# Designing a minibinder for a Leptospira PilZ domain-containing protein

The target is a PilZ domain-containing protein from Leptospira.

Target sequence: MEARVSMDHRKFPRVFPAANEVIEVQLMGLNFLDILSAKDISIGGVAVEVPHLFEGCDLNSPIEMILTLPGRNPLKLKGKVKRKVSASETSIFGVEFGSLDAKAKYLIESYIQSRVQMAS

Starting binder: SREEVMRELMEAALSGDLDRFLRVLRENPDELSPEVAERYVEQIMRLIDNPDSPLVQRAIEKFGPGKVEELRRRLRQ

Structure prediction before any mutation:
């Protein structure tokens, strides 16, 4: 079951971290744990950059993640990899969040709004 | 079990307890292959030198910069 996320939600657009901040994402599947930095985040998911080949996770496979937004407590979330884009030396994974509880939704929305205010 | 080991790894990473993370890797050879354990160690080695990492910052906050520096030196042996 795929979560429906509107990419037209103007209140919570896709944002990226400041140059001196890291959105840290720990992805865990059946046979892997990867600790990565997110390139961007929206209310529906994150984009992460991985080493050259990431062979431990198929598209649509369920995963667990720990998402740590700058200056905030880590969040344990479920999701799945919806997109993989390979470049010459790296791959970018689009990870869709599963259902978010109220605490996780609040923290992610708050972070996005802080970035929107800084960008404007 | 393997599920329990992965949960322990996640909890250690979540709390910033990098010493515990490495100990769980070392003490569970039946649940983790040497290749998998080595990959996780390499990820920590890469991360521990990044002062902007929230995991490293939490480790410093909880256990002090001296403990993190000791772990950094141990990993580079």

Every structure and binding outcome here is computed rather than measured.

## Helix 1 and the interface rim

Round 1. Would mutating the binder's methionine 6 to alanine, arginine 39 to glutamate and aspartate 52 to asparagine give it a firmer hold?

Prediction: No, a far weaker one. No reliable binding pose emerges. Alanine probably cannot replace the packing of Met6 against target Met28, though the other mutations, both at glancing contacts, may contribute.

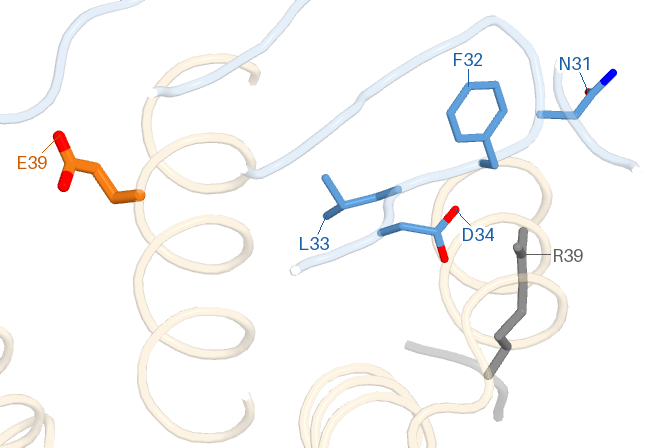
Arginine 39 to glutamate, overlaid on the starting pose near target Asn31 and Asp34, with the old side chain gray, the new orange and target residues blue. The close-ups each come from a single predicted structure, whose polar contacts are dashed; some don't hold up in repeat predictions, and the text doesn't count them.

Round 2. What happens to affinity with leucine 9 to phenylalanine and arginine 58 to glutamine?

Prediction: It falls sharply. Binder Leu9 grazes target Leu33, and binder Arg58 rests against target Pro74. Crowding at the first site or lost packing at the second could be responsible, but the variant's pose is uncertain.

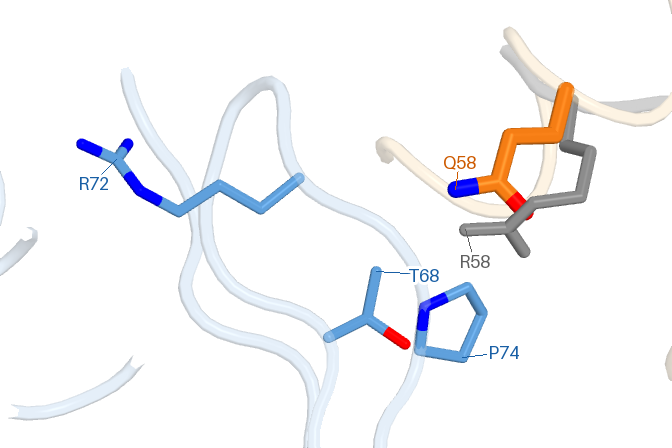
Arginine 58 to glutamine, near target Thr68, Arg72 and Pro74.

Round 3. Is combining arginine 2 to leucine, alanine 13 to valine and isoleucine 44 to leucine neutral for binding?

Prediction: No, it is beneficial, and this becomes the current lead. Light touches become fuller packing, Val13 against the target's Gln26 and Ile66, and Leu44 against its Ile35. Together these may outweigh the hydrogen bonds lost between binder position 2 and target Leu30 and Asn31.

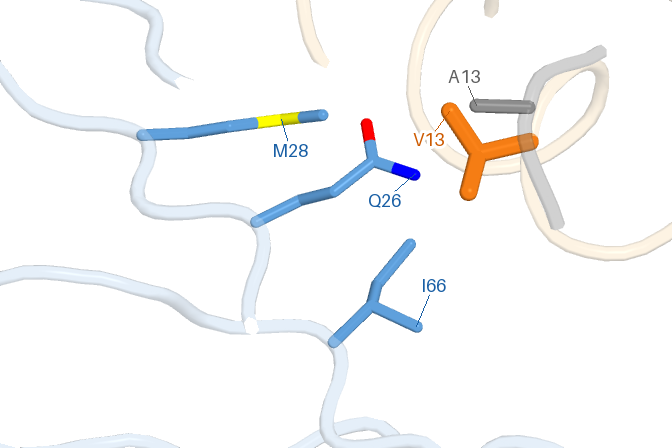
Alanine 13 to valine, near target Gln26, Met28 and Ile66.

## Across the target's strands

Round 4. Do valine 13 to tryptophan, aspartate 52 to isoleucine and leucine 55 to lysine strengthen the current lead's binding?

Prediction: No, binding gets much weaker. No dependable complex is found. Tryptophan may be too large for valine's place against target Gln26 and Ile66, while lysine might disturb the hydrogen bond from the binder's backbone at 55 to target Glu24.

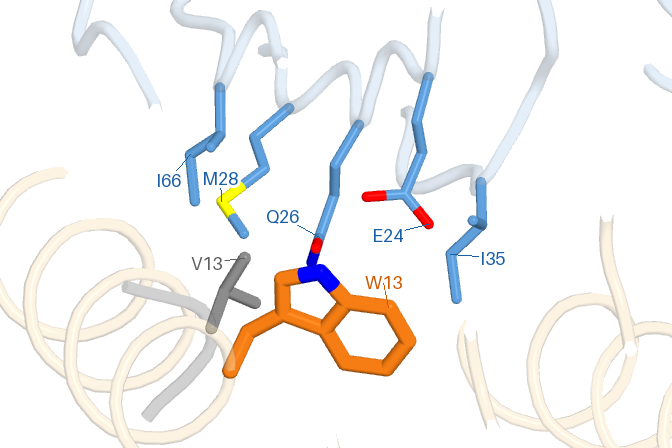
Valine 13 to tryptophan, near target Gln26, Met28 and Ile66.

Round 5. How do valine 13 to alanine and glutamine 43 to leucine affect the favorability of binding?

Prediction: It drops steeply. The lead's Gln43 hydrogen-bonds to the target's Asp34 and Ile35 backbone, which leucine's side chain cannot do. That plausibly explains the unresolved pose, although alanine also offers less packing surface.

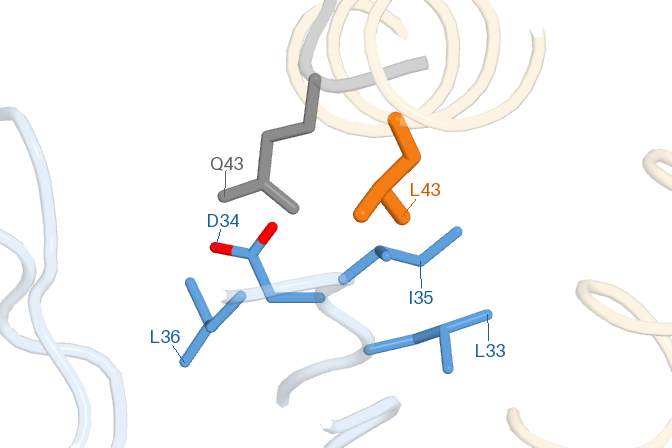
Glutamine 43 to leucine, near target Asp34 and Ile35.

Round 6. Would the binder hold more firmly with leucine 9 to valine, arginine 46 to phenylalanine and leucine 47 to tyrosine?

Prediction: No, far less firmly. Binder Leu47 sits against target Ile35, while the other two positions only skim the target. Neighboring aromatic rings may fit poorly here, but there is no trustworthy pose to confirm it.

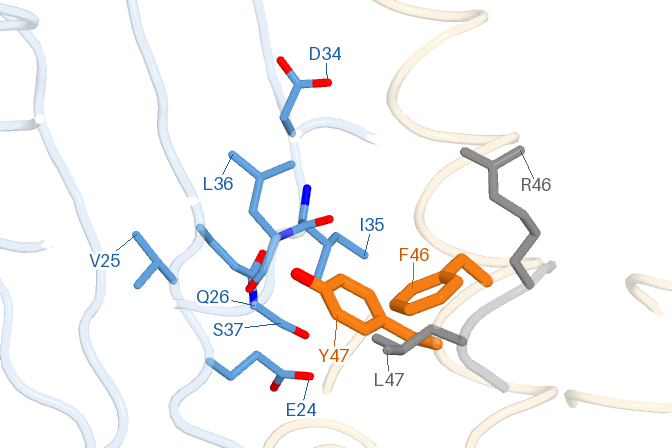
Leucine 47 to tyrosine and arginine 46 to phenylalanine, overlaid on the lead's pose near target Glu24, Ile35 and Ser37.

Round 7. What do leucine 47 to isoleucine and aspartate 52 to glutamate do to affinity?

Prediction: It falls greatly. Both mutations are conservative, yet the binder cannot be placed reliably. Isoleucine branches closer to the backbone, which might spoil packing against target Ile35. The lead's Asp52 only brushes target Asn20 and Val22.

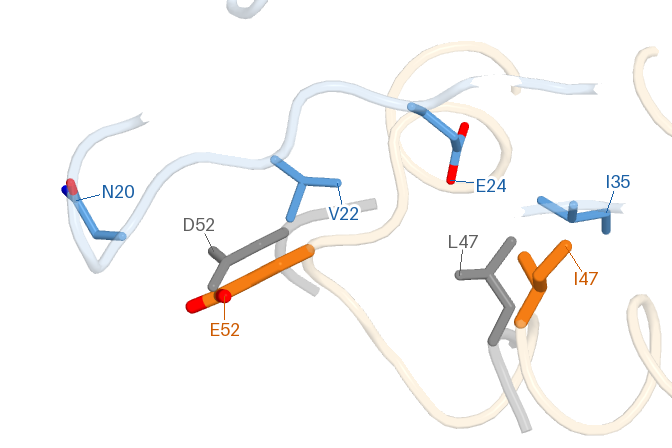
Leucine 47 to isoleucine and aspartate 52 to glutamate, overlaid on the lead's pose near target Asn20, Val22 and Ile35.

Round 8. Are valine 13 to alanine, aspartate 49 to alanine and proline 54 to arginine together neutral?

Prediction: No, they are highly detrimental. The docking becomes uncertain. Binder Pro54 nestles against target Val22, Glu24 and Thr68, a site that may suit a compact ring better than a long, charged chain. Binder Asp49 has no persistent contact to lose.

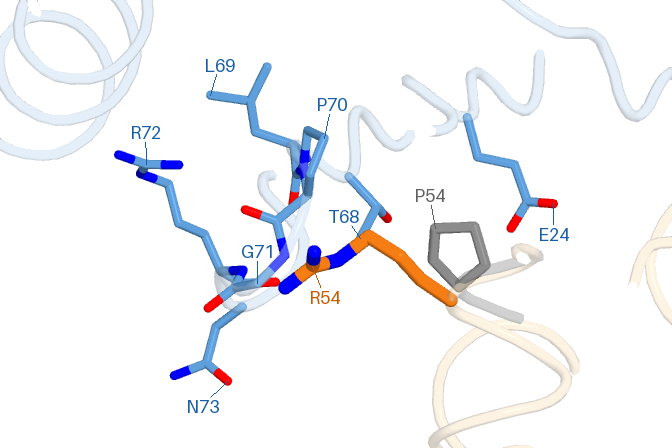
Proline 54 to arginine, overlaid on the lead's pose near target Glu24, Thr68 and Arg72.

## Around target Ile66

Round 9. Do methionine 10 to arginine, valine 13 to alanine and arginine 58 to glutamine strengthen binding?

Prediction: No, it weakens severely. No convincing pose remains. Binder Met10 lies across target Met28, Glu64, Ile66 and Lys76, where arginine might bury a charge against nonpolar side chains. The other mutations may also cost packing.

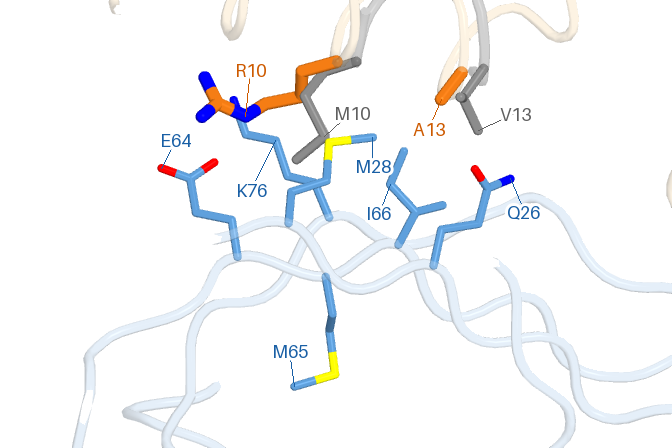
Methionine 10 to arginine and valine 13 to alanine, overlaid on the lead's pose near target Met28, Ile66 and Lys76.

Round 10. How does binding favorability respond to valine 13 to alanine and leucine 14 to isoleucine?

Prediction: It goes up, and both mutations join the current lead. The contacts do not explain why: Ala13 touches the target more lightly, Ile14 keeps target Ile66 but loses target Pro74, and binder Leu44 stops packing against target Ile35. Still, Ala13 alone now seems an unlikely cause of the earlier losses.

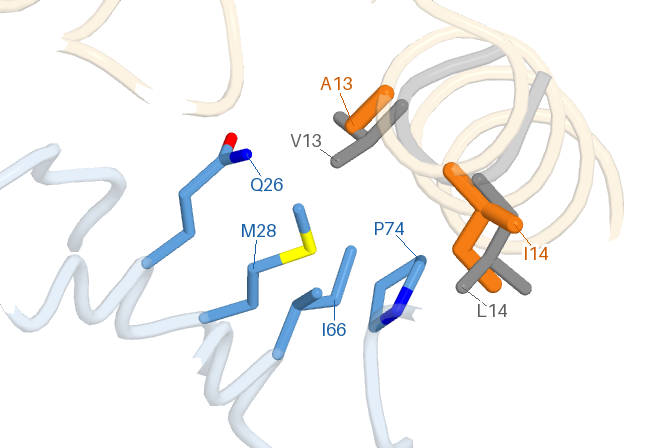
Leucine 14 to isoleucine and valine 13 to alanine, near target Gln26, Ile66 and Pro74.

## The Leu30 loop and neighboring strands

Round 11. Would leucine 2 to arginine, serine 15 to glutamate and aspartate 52 to glutamate tighten the binder's hold?

Prediction: No, it holds about as firmly, so the current lead stays. Arg2 gains packing and a hydrogen bond with target Leu30, while binder Tyr40 loses packing against target Asp34. Position 15 still lacks steady contact, and 52 remains marginal. Tolerance of Glu52 here casts suspicion on Ile47 in round 7.

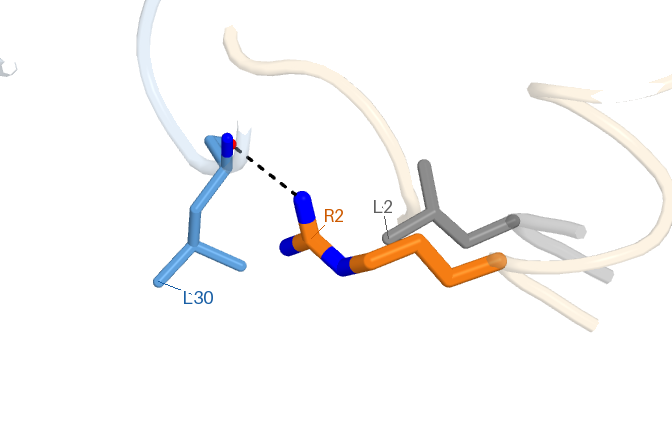
Leucine 2 to arginine, near target Leu30.

Round 12. What happens to affinity with leucine 2 to arginine, glycine 16 to alanine and leucine 47 to arginine?

Prediction: It rises greatly, and all three enter the current lead. Arg47 keeps leucine's contact with target Ile35, adds packing against target Glu24 and Leu36, forms a salt bridge with that glutamate and hydrogen-bonds to target Ser37. Its hydrocarbon stem and charged tip appear well matched to this mixed surface.

Credit may be shared, however. Arg2 now hydrogen-bonds to target Asn31, and Ala16, without steady target contact, might stiffen its loop. Elsewhere, helix 1 gains packing against target Met28 and Leu33, while binder Met10 and Phe21 lose it against target Lys76 and Leu33, respectively.

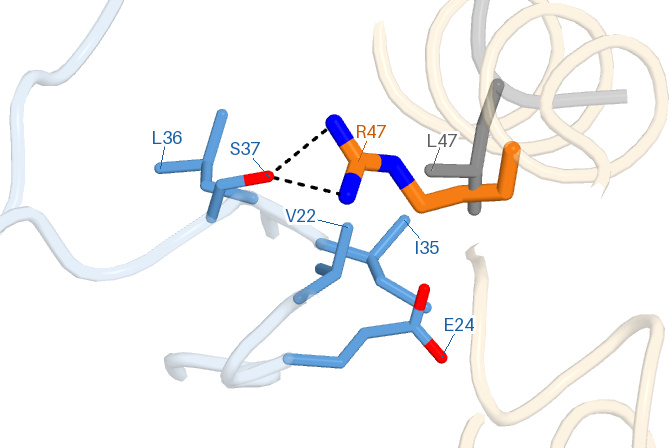
Leucine 47 to arginine, near target Glu24, Ile35, Leu36 and Ser37.

## Around target Asp34 and Glu24

Round 13. Is combining glutamate 3 to aspartate, arginine 39 to glutamate and aspartate 52 to serine neutral?

Prediction: No, it is strongly detrimental. Arg39 leans against target His52, whereas Glu39 sits near target Asp34, suggesting repulsion between negative charges. Binder Met10 also loses its backbone hydrogen bond to target Gln26. Asp3 keeps contact with target Met28, and Ser52 hydrogen-bonds to the backbone of target Asn20, so these look less suspect.

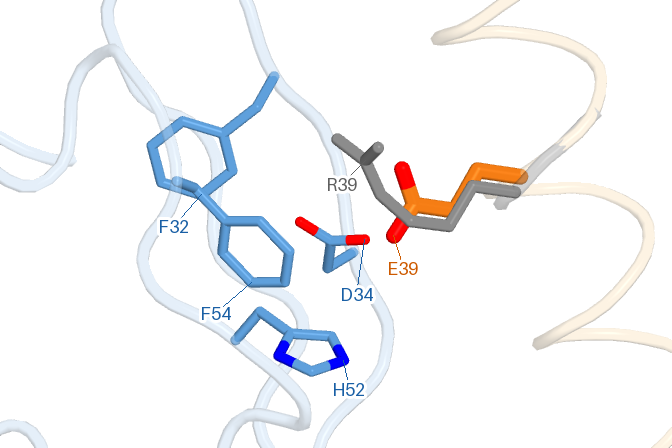
Arginine 39 to glutamate, near target Asp34 and His52.

Round 14. Do tyrosine 40 to isoleucine and glutamine 43 to tyrosine strengthen binding?

Prediction: No, it becomes far weaker. Both original residues cover target Asp34 and Ile35, and Tyr40 hydrogen-bonds to target Gln26. Isoleucine cannot supply that bond, and tyrosine probably cannot reproduce glutamine's bonding geometry, though the new pose is unresolved.

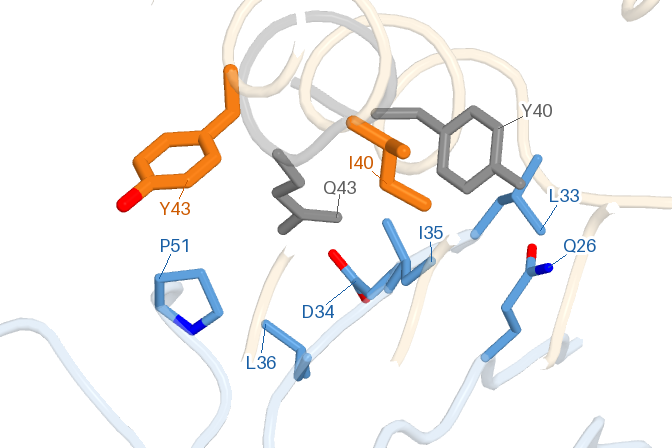
Glutamine 43 to tyrosine and tyrosine 40 to isoleucine, overlaid on the lead's pose near target Gln26, Asp34 and Ile35.

Round 15. How do glutamine 43 to leucine and serine 53 to asparagine affect binding favorability?

Prediction: It goes down sharply. The complex cannot be modelled with confidence. Leucine again removes the hydrogen-bonding amide at 43, and the longer asparagine may miss serine's hydrogen bond to target Glu24.

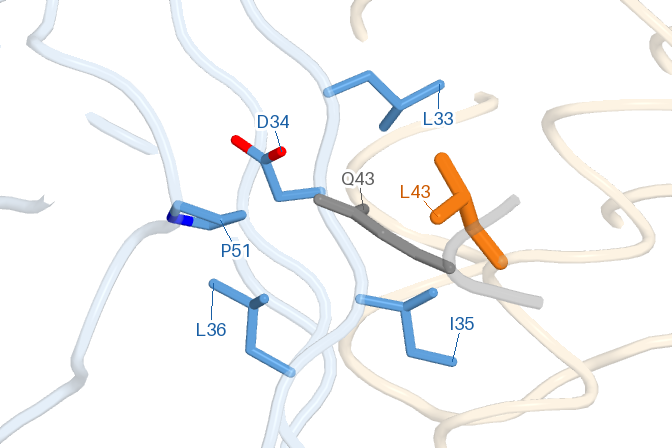
Glutamine 43 to leucine, overlaid on the lead's pose near target Asp34 and Ile35.

Round 16. Would the binder grip more firmly with arginine 2 to lysine, aspartate 52 to leucine and leucine 55 to arginine?

Prediction: No, much less firmly. The original residues engage target Asn31, Asn20 and Glu24, respectively, and without a credible new pose the cause stays open. As in round 4, a variant with a positive residue at 55 fares poorly despite the nearby acid.

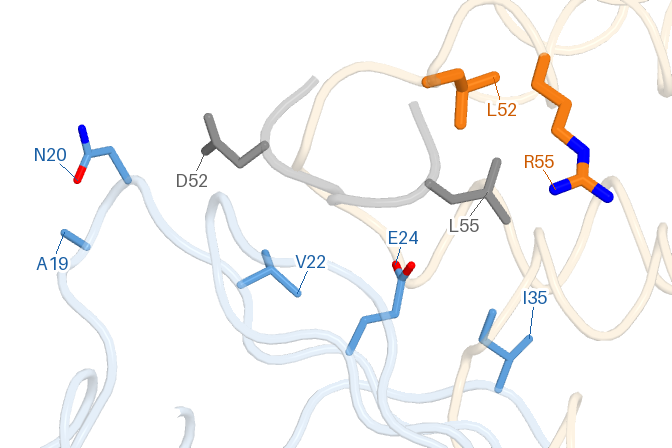
Aspartate 52 to leucine and leucine 55 to arginine, overlaid on the lead's pose near target Asn20, Val22 and Glu24.

## The whole interface

The best design comes from round 12 and is predicted to bind far better than the start. It carries leucine 14 to isoleucine, glycine 16 to alanine, isoleucine 44 to leucine and leucine 47 to arginine, with Arg2 and Ala13 restored.

Final binder: SREEVMRELMEAAISADLDRFLRVLRENPDELSPEVAERYVEQLMRRIDNPDSPLVQRAIEKFGPGKVEELRRRLRQ

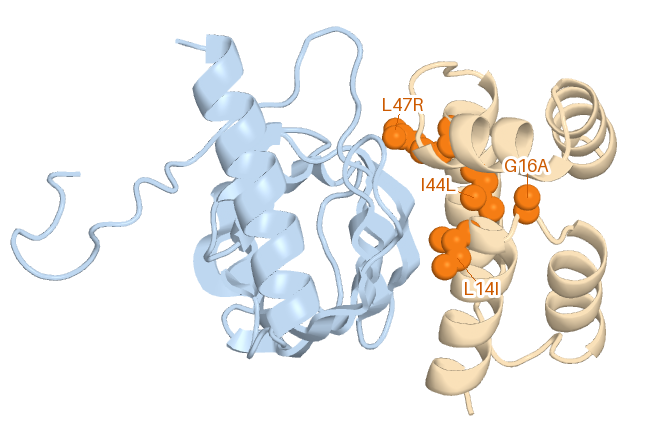
The final complex, target pale blue and binder pale orange, with side chains that differ from the start as orange spheres.

The predictions favor nonpolar packing on the target's strands and nearby loops: binder Met6 and Met10 over the target's Met28, Leu33 and Ile66 patch, Leu44 against its Ile35, Ile14 against its Pro74, and compact Pro54 against its Val22 and Thr68.

They also favor well-placed polar groups: binder Tyr40 bonding to target Gln26, Gln43 to target Asp34 and Ile35, and Arg47, Ser53 and the Leu55 backbone converging on target Glu24.

They disfavor replacing binder Gln43, and suggest avoiding great bulk at 13, negative charge at 39, and positive charge at 10, 54 or 55. Because every round combines mutations, each of these preferences remains an inference.